Designing a nanobody against a bacterial cytochrome c

The target, a cytochrome c of the mono- and diheme group, or possibly one domain of it: MKTLKRACTAAGLFTLAAGLALPLAGRAQERDPDDLIQRGRYLAQVASCNDCHTPGYFMSGGQVPETLWLTGDNFGWRGPWGTTYGSNLRLYLQNLSEEEWIRDARTLRRRPPMPWFNLNIMEEDDLRALYHYIRSLGEPGEPAPAYVPPDQEPATAYARFPSPPPGE

The starting nanobody: QVKLEESGGGLVQAGGSLRLSCAASGSTFRIFSMGWFRQAPGKEREFVADIMWGGGDYYYADSVKGRFTIYRDNYKNTVYLQMNSLKPEDTAVYYCNAVLWRTFKTYWGQGTQVTVSS

Predicted complex (target, then binder):
């Protein structure tokens, strides 16, 4: 009964050494949904989507379960622009087609600290990968808090910045 | 440092229009945002509208949304506030402000009076 499993393990070790990664690495022509999702997961991390759009991600050093990723945050970013919040990206994308997302990503503008200008230049294949990854995540949950204008105090915790130097 | 000069205030009938201008001079390449606040007698200064200089994103207070339009002229380093469908409640001194990146200090104009008669 358990001996079948021993015969399979020995064969797998020898195929890894063949250096076959060279010619095959460039040949992934066909769109594979799992490849897009893996790429999108990577991009959500290195393009810093999680830093502000995942609750506690920035302050915990990234120690947040993926079940909470990109659900928005109620921690505000307060400055002369008012108080902004990382929106719930799962909610944002659930009602967009892939093409609508690409158009939005190319043209959107946001207040600090959202780096919209970097998103505007992201390559189309990477925008597609983000779309499929974020859409593959679970239930979106609730919206992040609404923007608060500069003359009002937010009800939530926030980081206050930038602060001017003393005497200026 | 920047200096801000507002113009375009005055007396207008309810339902009328005015355009405020705020010209910035000095270290204008460091402008982060420009905007408008207003203060009616006996009231606190309140936000009206602003525009982010880097991307042109803008926001309006609910009380003026749909009636006021903020826009800029990058060549002249000037922000405008087009005020349409004016109401007596819009009567106030209107202050331009600018925030500079690097220091993030806020600079204010001297204010321009807008009076809307019924």
């Amino acid at each position: 009964m358990k001996t079948l499993k021993r015969a399979c393990t020995a064969a797998g070790l020898f195929t890894l050494a063949a250096g076959l990664a060279l010619p095959l690495a460039g040949r992934a022509q066909e769109r594979d949904p799992d490849d897009l999702i893996q790429r999108g997961r990577y991009l959500a991390q290195v393009a810093s989507c999680n830093d502000c759009h995942t609750p506690g991600y920035f302050m915990s050093g990234g120690q947040v379960p993926e079940t909470l990723w990109l659900t928005g945050d109620n921690f505000g970013w307060r400055g002369p622009w008012g108080t902004t919040y990382g929106s719930n990206l799962r909610l944002y994308l659930q009602n967009l087609s892939e093409e609508e997302w690409i158009r939005d990503a190319r043209t959107l503008r946001r207040r600090p600290p959202m780096p919209w200008f970097n998103l505007n230049i992201m390559e189309e294949d990477d925008l597609r990968a983000l779309y499929h990854y974020i859409r593959s995540l679970g239930e979106p949950g609730e919206p992040a808090p609404a923007y608060v204008p500069p003359d009002q105090e937010p009800a939530t915790a926030y980081a206050r910045f930038p602060s001017p130097p003393p005497g200026e | 440092q920047v200096k801000l000069e507002e113009s375009g205030g005055g007396l207008v009938q309810a339902g009328g229009s005015l355009r405020l201008s705020c010209a910035a001079s000095g270290s204008t390449f460091r402008i982060f945002s420009m905007g408008w606040f207003r203060q009616a007698p006996g009231k606190e200064r309140e936000f009206v509208a602003d525009i982010m200089w880097g991307g042109g994103d803008y926001y309006y207070a609910d009380s003026v949304k749909g009636r006021f339009t903020i826009y800029r002229d990058n060549y002249k380093n000037t922000v405008y506030l087009q005020m349409n469908s004016l109401k007596p409640e819009d009567t106030a001194v209107y202050y331009c402000n600018a925030v500079l990146w690097r220091t993030f200090k806020t600079y204010w104009g001297q204010g321009t009076q807008v009076t809307v008669s019924s």

The site is mostly loops, including target P80 and W81, R109 to P112, Y147 to D151, and P162 to E168, with target W116 on a helix. Both chains are numbered sequentially, without an antibody numbering scheme. All structures and outcomes here are computed predictions, plausible but untested by experiment.

1. Suppose Y58F and Y59K were present in CDR2. Would the nanobody become a poorer binder? No, it is predicted to be a better one. Y59 lies against target Y147 and P149, while lysine keeps Y147 and trades P149 for R111, perhaps using its flexible hydrocarbon stem. Position 58 only grazes target R111 either way. Neither swap can be credited alone, and both enter the working design.

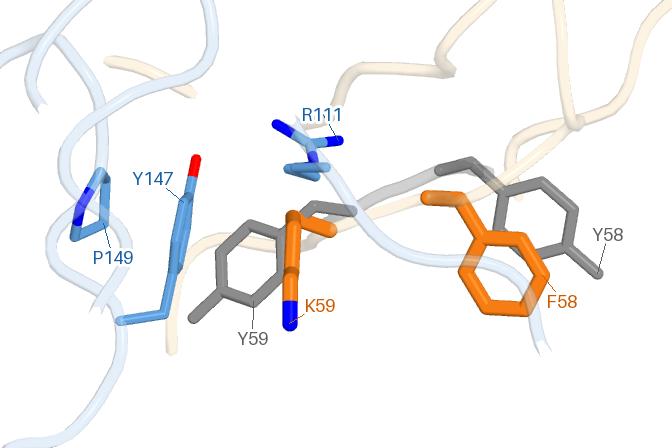
Y59K and Y58F near target R111, Y147 and P149, with old side chains gray, new ones orange and target residues blue. Throughout, dashed lines are the polar contacts of just the one model drawn; some don't hold up in repeat predictions, and the text doesn't count them.

2. Is the nanobody a worse binder after F32L and D57G than the working design is? Yes, it is predicted to bind far worse, and has no reliable pose. The swaps remove a ring resting on target W81 and P112 and a salt bridge to target R111. Either loss could matter.

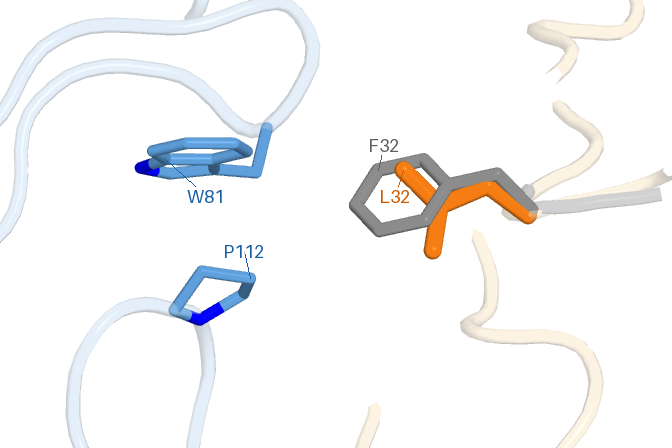
F32L overlaid on the earlier design's pose, with target W81 and P112.

3. Do D50L and F104W improve complementarity at the interface? No, modelled binding worsens sharply, and the candidate cannot be placed with confidence. Leucine cannot reproduce D50's salt bridge to target R111, a plausible cause, although the ring beside target P80 and P162 also grows.

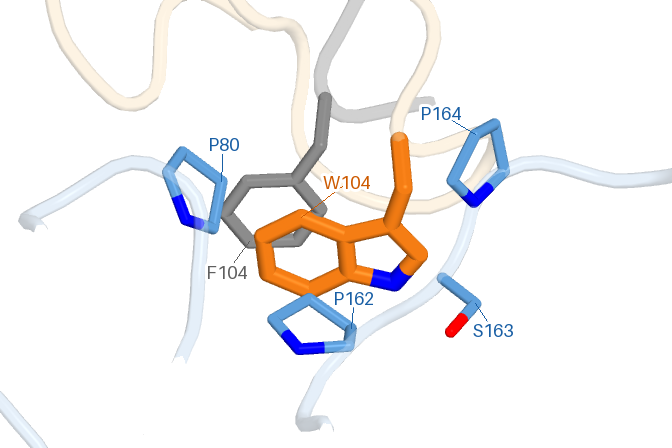
F104W with target P80, P162, S163 and P164.

4. Might G54P and F104W make the nanobody a weaker binder? Not weaker; stronger, in fact, by prediction, and both swaps are kept. Position 54 still just brushes target W116, while W104 retains target P162 and leaves P80. These contacts do not explain the gain, but the tolerance of W104 points to D50L as candidate 3's problem.

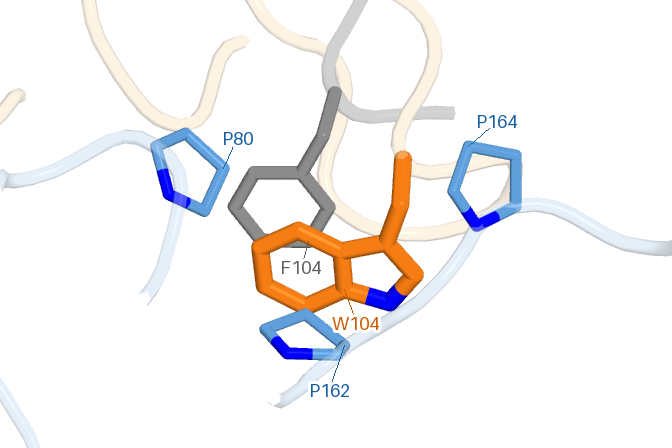
F104W with target P80, P162 and P164.

5. Do K59V, T103Y and W104M impair binding? Yes, predicted binding is impaired. V59 still meets target R111 and Y147, and Y103 turns a glancing contact with target P164 and P165 into packing. M104 exchanges target P162 for P80. Losing the ring or the lysine may outweigh the added packing.

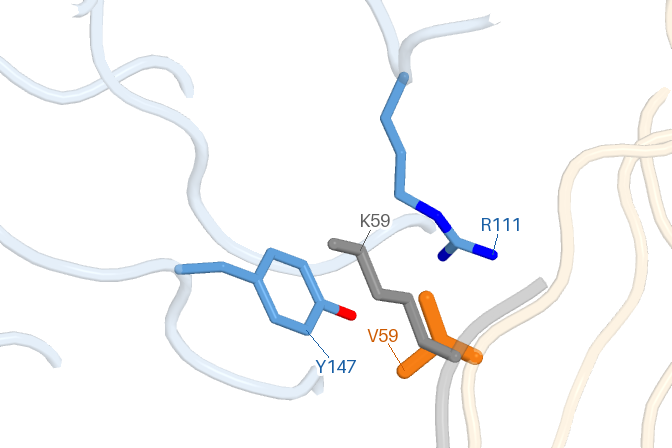
K59V with target R111 and Y147.

6. Would F32W and P54A hurt the nanobody's grip? Yes, they are expected to weaken it greatly. W32 adds target P80 to its partners W81 and P112, but binder M52 loses target W81, suggesting that the larger ring crowds its neighbor. Position 54 remains at the fringe of target W116.

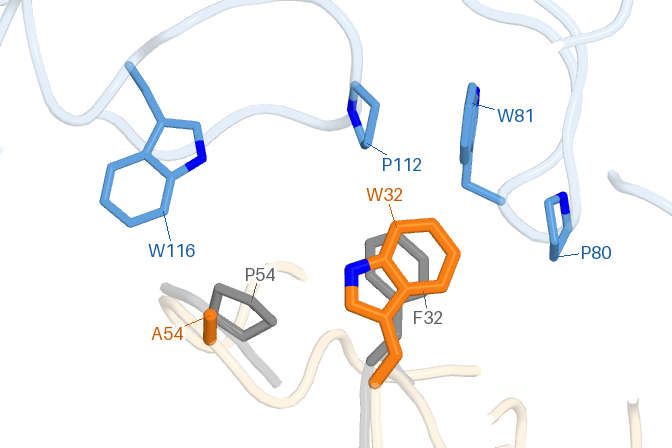
F32W and P54A with target P80, W81, P112 and W116.

7. Suppose G55F and K59A were present. Would this be a poorer binder? Yes, a poorer one in the model. Position 55 keeps its backbone hydrogen bond to target R109, and A59 still touches target R111 and Y147. Nearby, however, binder M52 shifts from target R111 to P112, and binder D57 gains contact with target R109 but loses its salt bridge to R111. That lost charge pair may explain the decline.

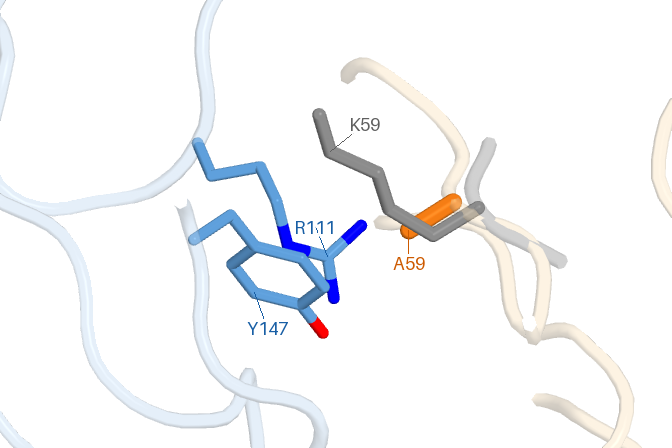
K59A with target R111 and Y147.

8. Is the nanobody a worse binder after F32L, P54M and W104F? No, it is predicted to bind better, and this becomes the working design. L32 keeps target W81 but releases P112, M54 only skims target W116, and F104 stays on target P162. Elsewhere, binder F37 reaches target P150, and binder D57 gains a backbone hydrogen bond with target R111. The swaps may together let the nanobody settle more snugly.

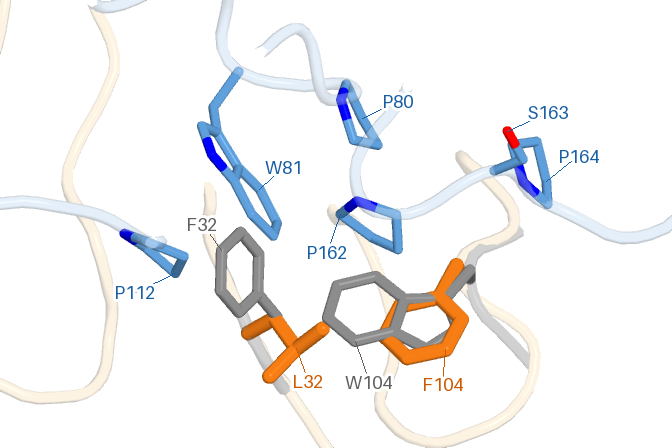
W104F and F32L with target P80, W81, P112, P162, S163 and P164.

9. Do L32F, M52F and K105I improve the fit? No, computed binding worsens greatly. F32 regains target P112, and F52 keeps methionine's partners, target W81, R111 and P112. However, I105 touches target E168 without lysine's salt bridge, and binder D57 loses its backbone hydrogen bond with target R111. Extra hydrophobic bulk seems a poor exchange for these polar contacts.

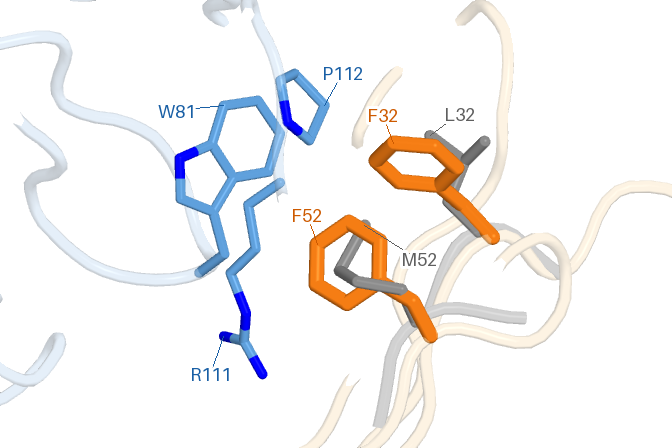
M52F and L32F with target W81, R111 and P112.

10. Might L32R, F58L and F104Y make this a weaker binder? Yes, far weaker by prediction, with no dependable pose. Arginine brings a charge to where leucine meets target W81, which could be costly to bury. Its effect cannot be separated from the changes at 58, on the edge of target R111, and 104, against target P162.

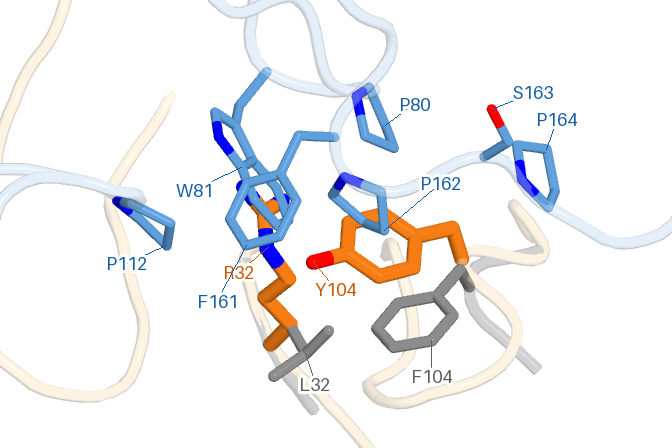
F104Y and L32R overlaid on the earlier design's pose, with target P80, W81, P112 and F161 to P164.

11. Do D50Q and M52W impair binding? Yes, modelled binding is severely impaired, and no convincing complex emerges. Glutamine lacks the charge that pairs D50 with target R111, and tryptophan may be too large for M52's place among target W81, R111 and P112.

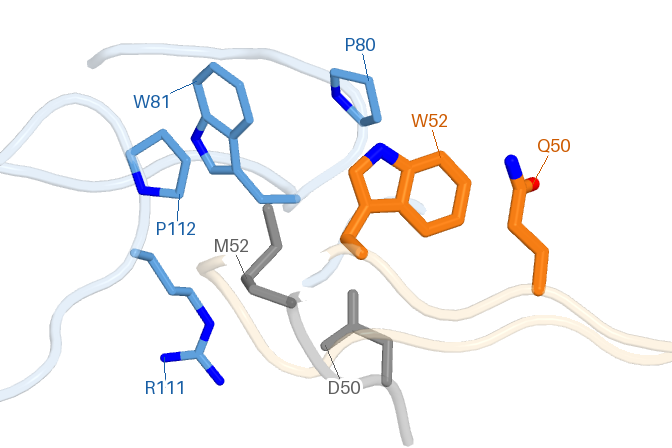
M52W and D50Q with target P80, W81, R111 and P112.

12. Would M52L and G55Y hurt the nanobody's grip? Yes, the predicted grip is much weaker and the pose uncertain. Branched leucine may fit less well than flexible methionine against target W81, R111 and P112. Tyrosine also adds bulk where G55 lightly touches target R109 and W116.

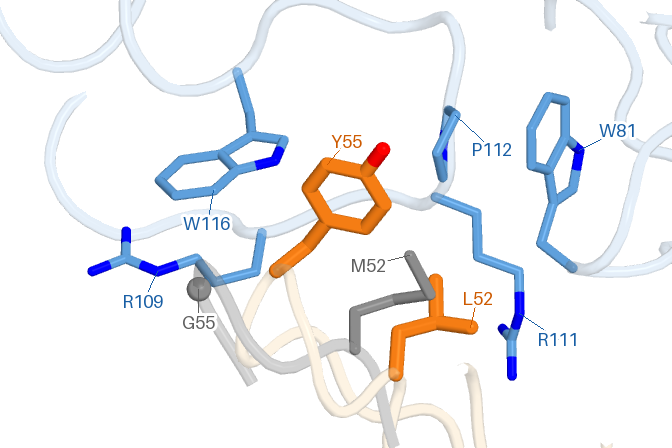
M52L and G55Y with target W81, R109, R111, P112 and W116.

13. Suppose L32F and F104R were present. Would the nanobody become a poorer binder? Yes, a far poorer one in the model, without a trustworthy pose. F32 sits against target W81 in earlier working designs, so suspicion falls on replacing the ring at target P162 with a charged side chain.

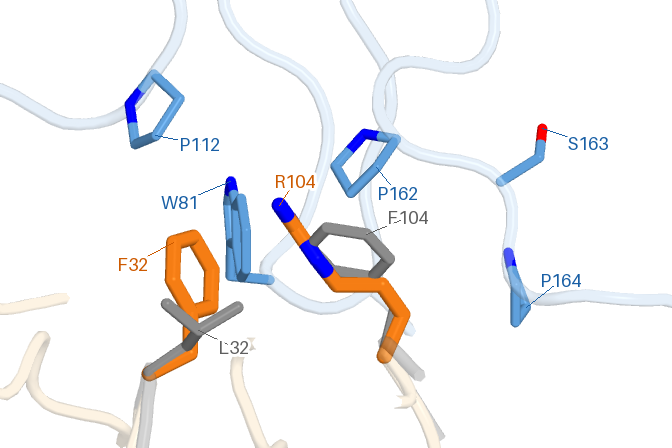
F104R and L32F overlaid on the earlier design's pose, with target W81, P112 and P162 to P164.

14. Is the nanobody a worse binder after D50Y and V99A? Yes, it is expected to bind far worse, and its placement is unresolved. Tyrosine cannot form D50's salt bridge to target R111, and alanine offers target P80 less surface than valine does. The missing acid is the feature shared with candidates 3 and 11.

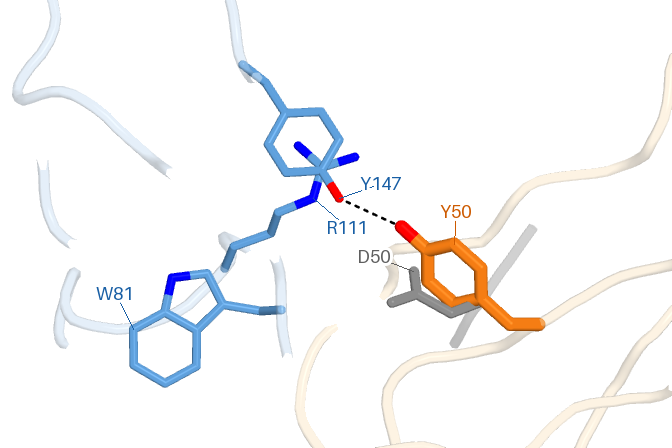
D50Y with target W81, R111 and Y147.

15. Do G55A and D57G improve complementarity? No, predicted binding falls steeply, leaving no credible pose. G55 only grazes target R109 and W116, whereas D57 lies against target R109 and R110 and holds R111 by a salt bridge and a backbone hydrogen bond. Removing that side chain, as in candidate 2, is the likelier cause.

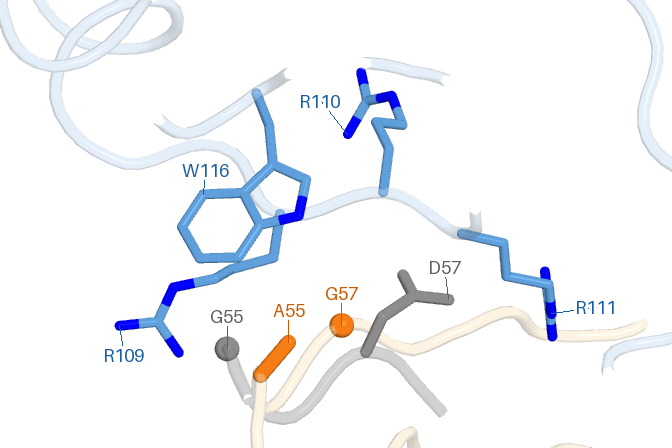
D57G and G55A with target R109, R110, R111 and W116.

16. Might M52T and K59G make this a weaker binder? Yes, a much weaker one by prediction, with no well-defined complex. Both swaps shorten side chains that flank target R111, probably also sacrificing M52's packing with target W81 and P112 and K59's with target Y147.

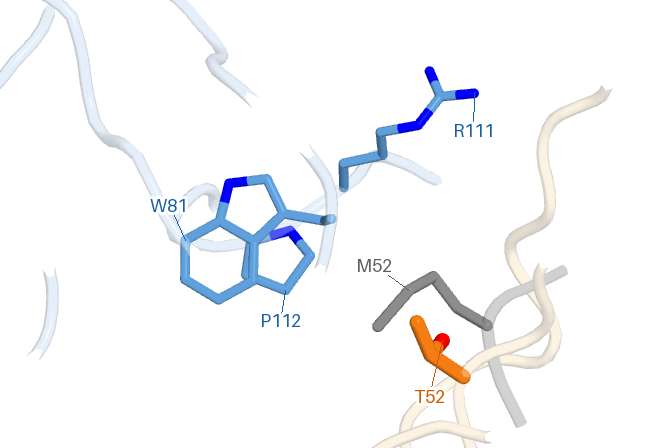
M52T with target W81, R111 and P112.

17. Do S33L and M54V impair binding? No, predicted binding stays about the same. S33 scarcely reaches target W81, while leucine rests on both P80 and W81, and V54 makes firmer contact with target W116. The added packing brings no clear benefit, so the working design is unchanged.

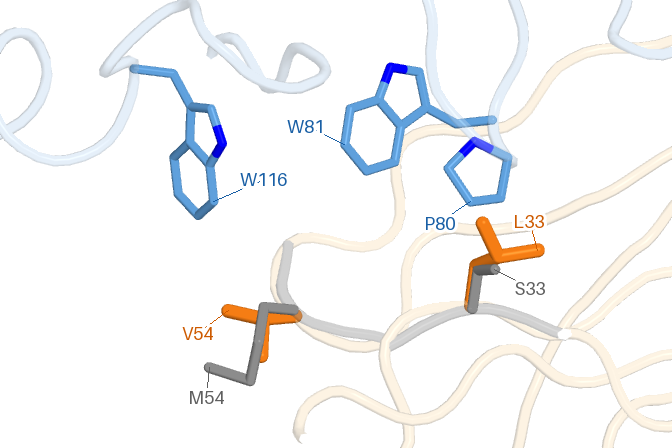
S33L and M54V with target P80, W81 and W116.

The best design is candidate 8, which differs from the start by F32L, G54M, Y58F and Y59K. It is predicted to bind far better than the starting nanobody, with moderate confidence in the modelled interface.

Its sequence: QVKLEESGGGLVQAGGSLRLSCAASGSTFRILSMGWFRQAPGKEREFVADIMWMGGDFKYADSVKGRFTIYRDNYKNTVYLQMNSLKPEDTAVYYCNAVLWRTFKTYWGQGTQVTVSS

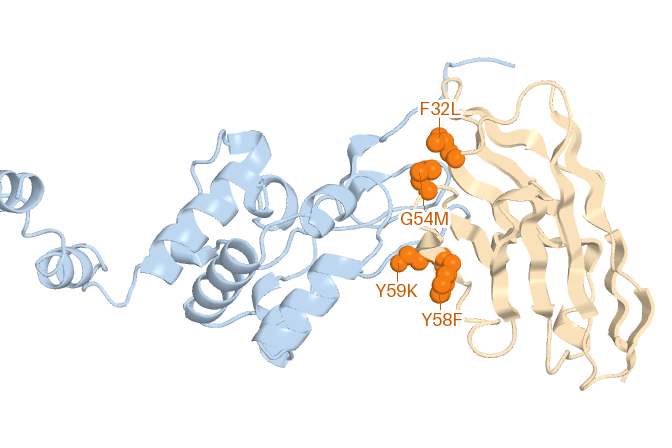
The final complex, with the target pale blue, the binder pale orange and side chains that differ from the start as orange spheres.

The predictions favor a binder that surrounds target R111, with acids at 50 and 57 pairing with its charge and M52 and K59 packing alongside. They also favor moderately sized hydrophobic residues, L32 and V99, against target W81 and P80. Aromatic rings seem to suit the target's prolines, with binder F37 and F47 at the P149 to D151 loop and phenylalanine or tryptophan at 104 against P162. Binder K105 supplies a complementary charge for target E168.

The predictions disfavor candidates that remove either acid, replace M52, enlarge G55, put tryptophan or arginine at 32, or give up the ring at 104 or the charge at 105. Because every candidate combines swaps, these preferences for individual positions remain inferences.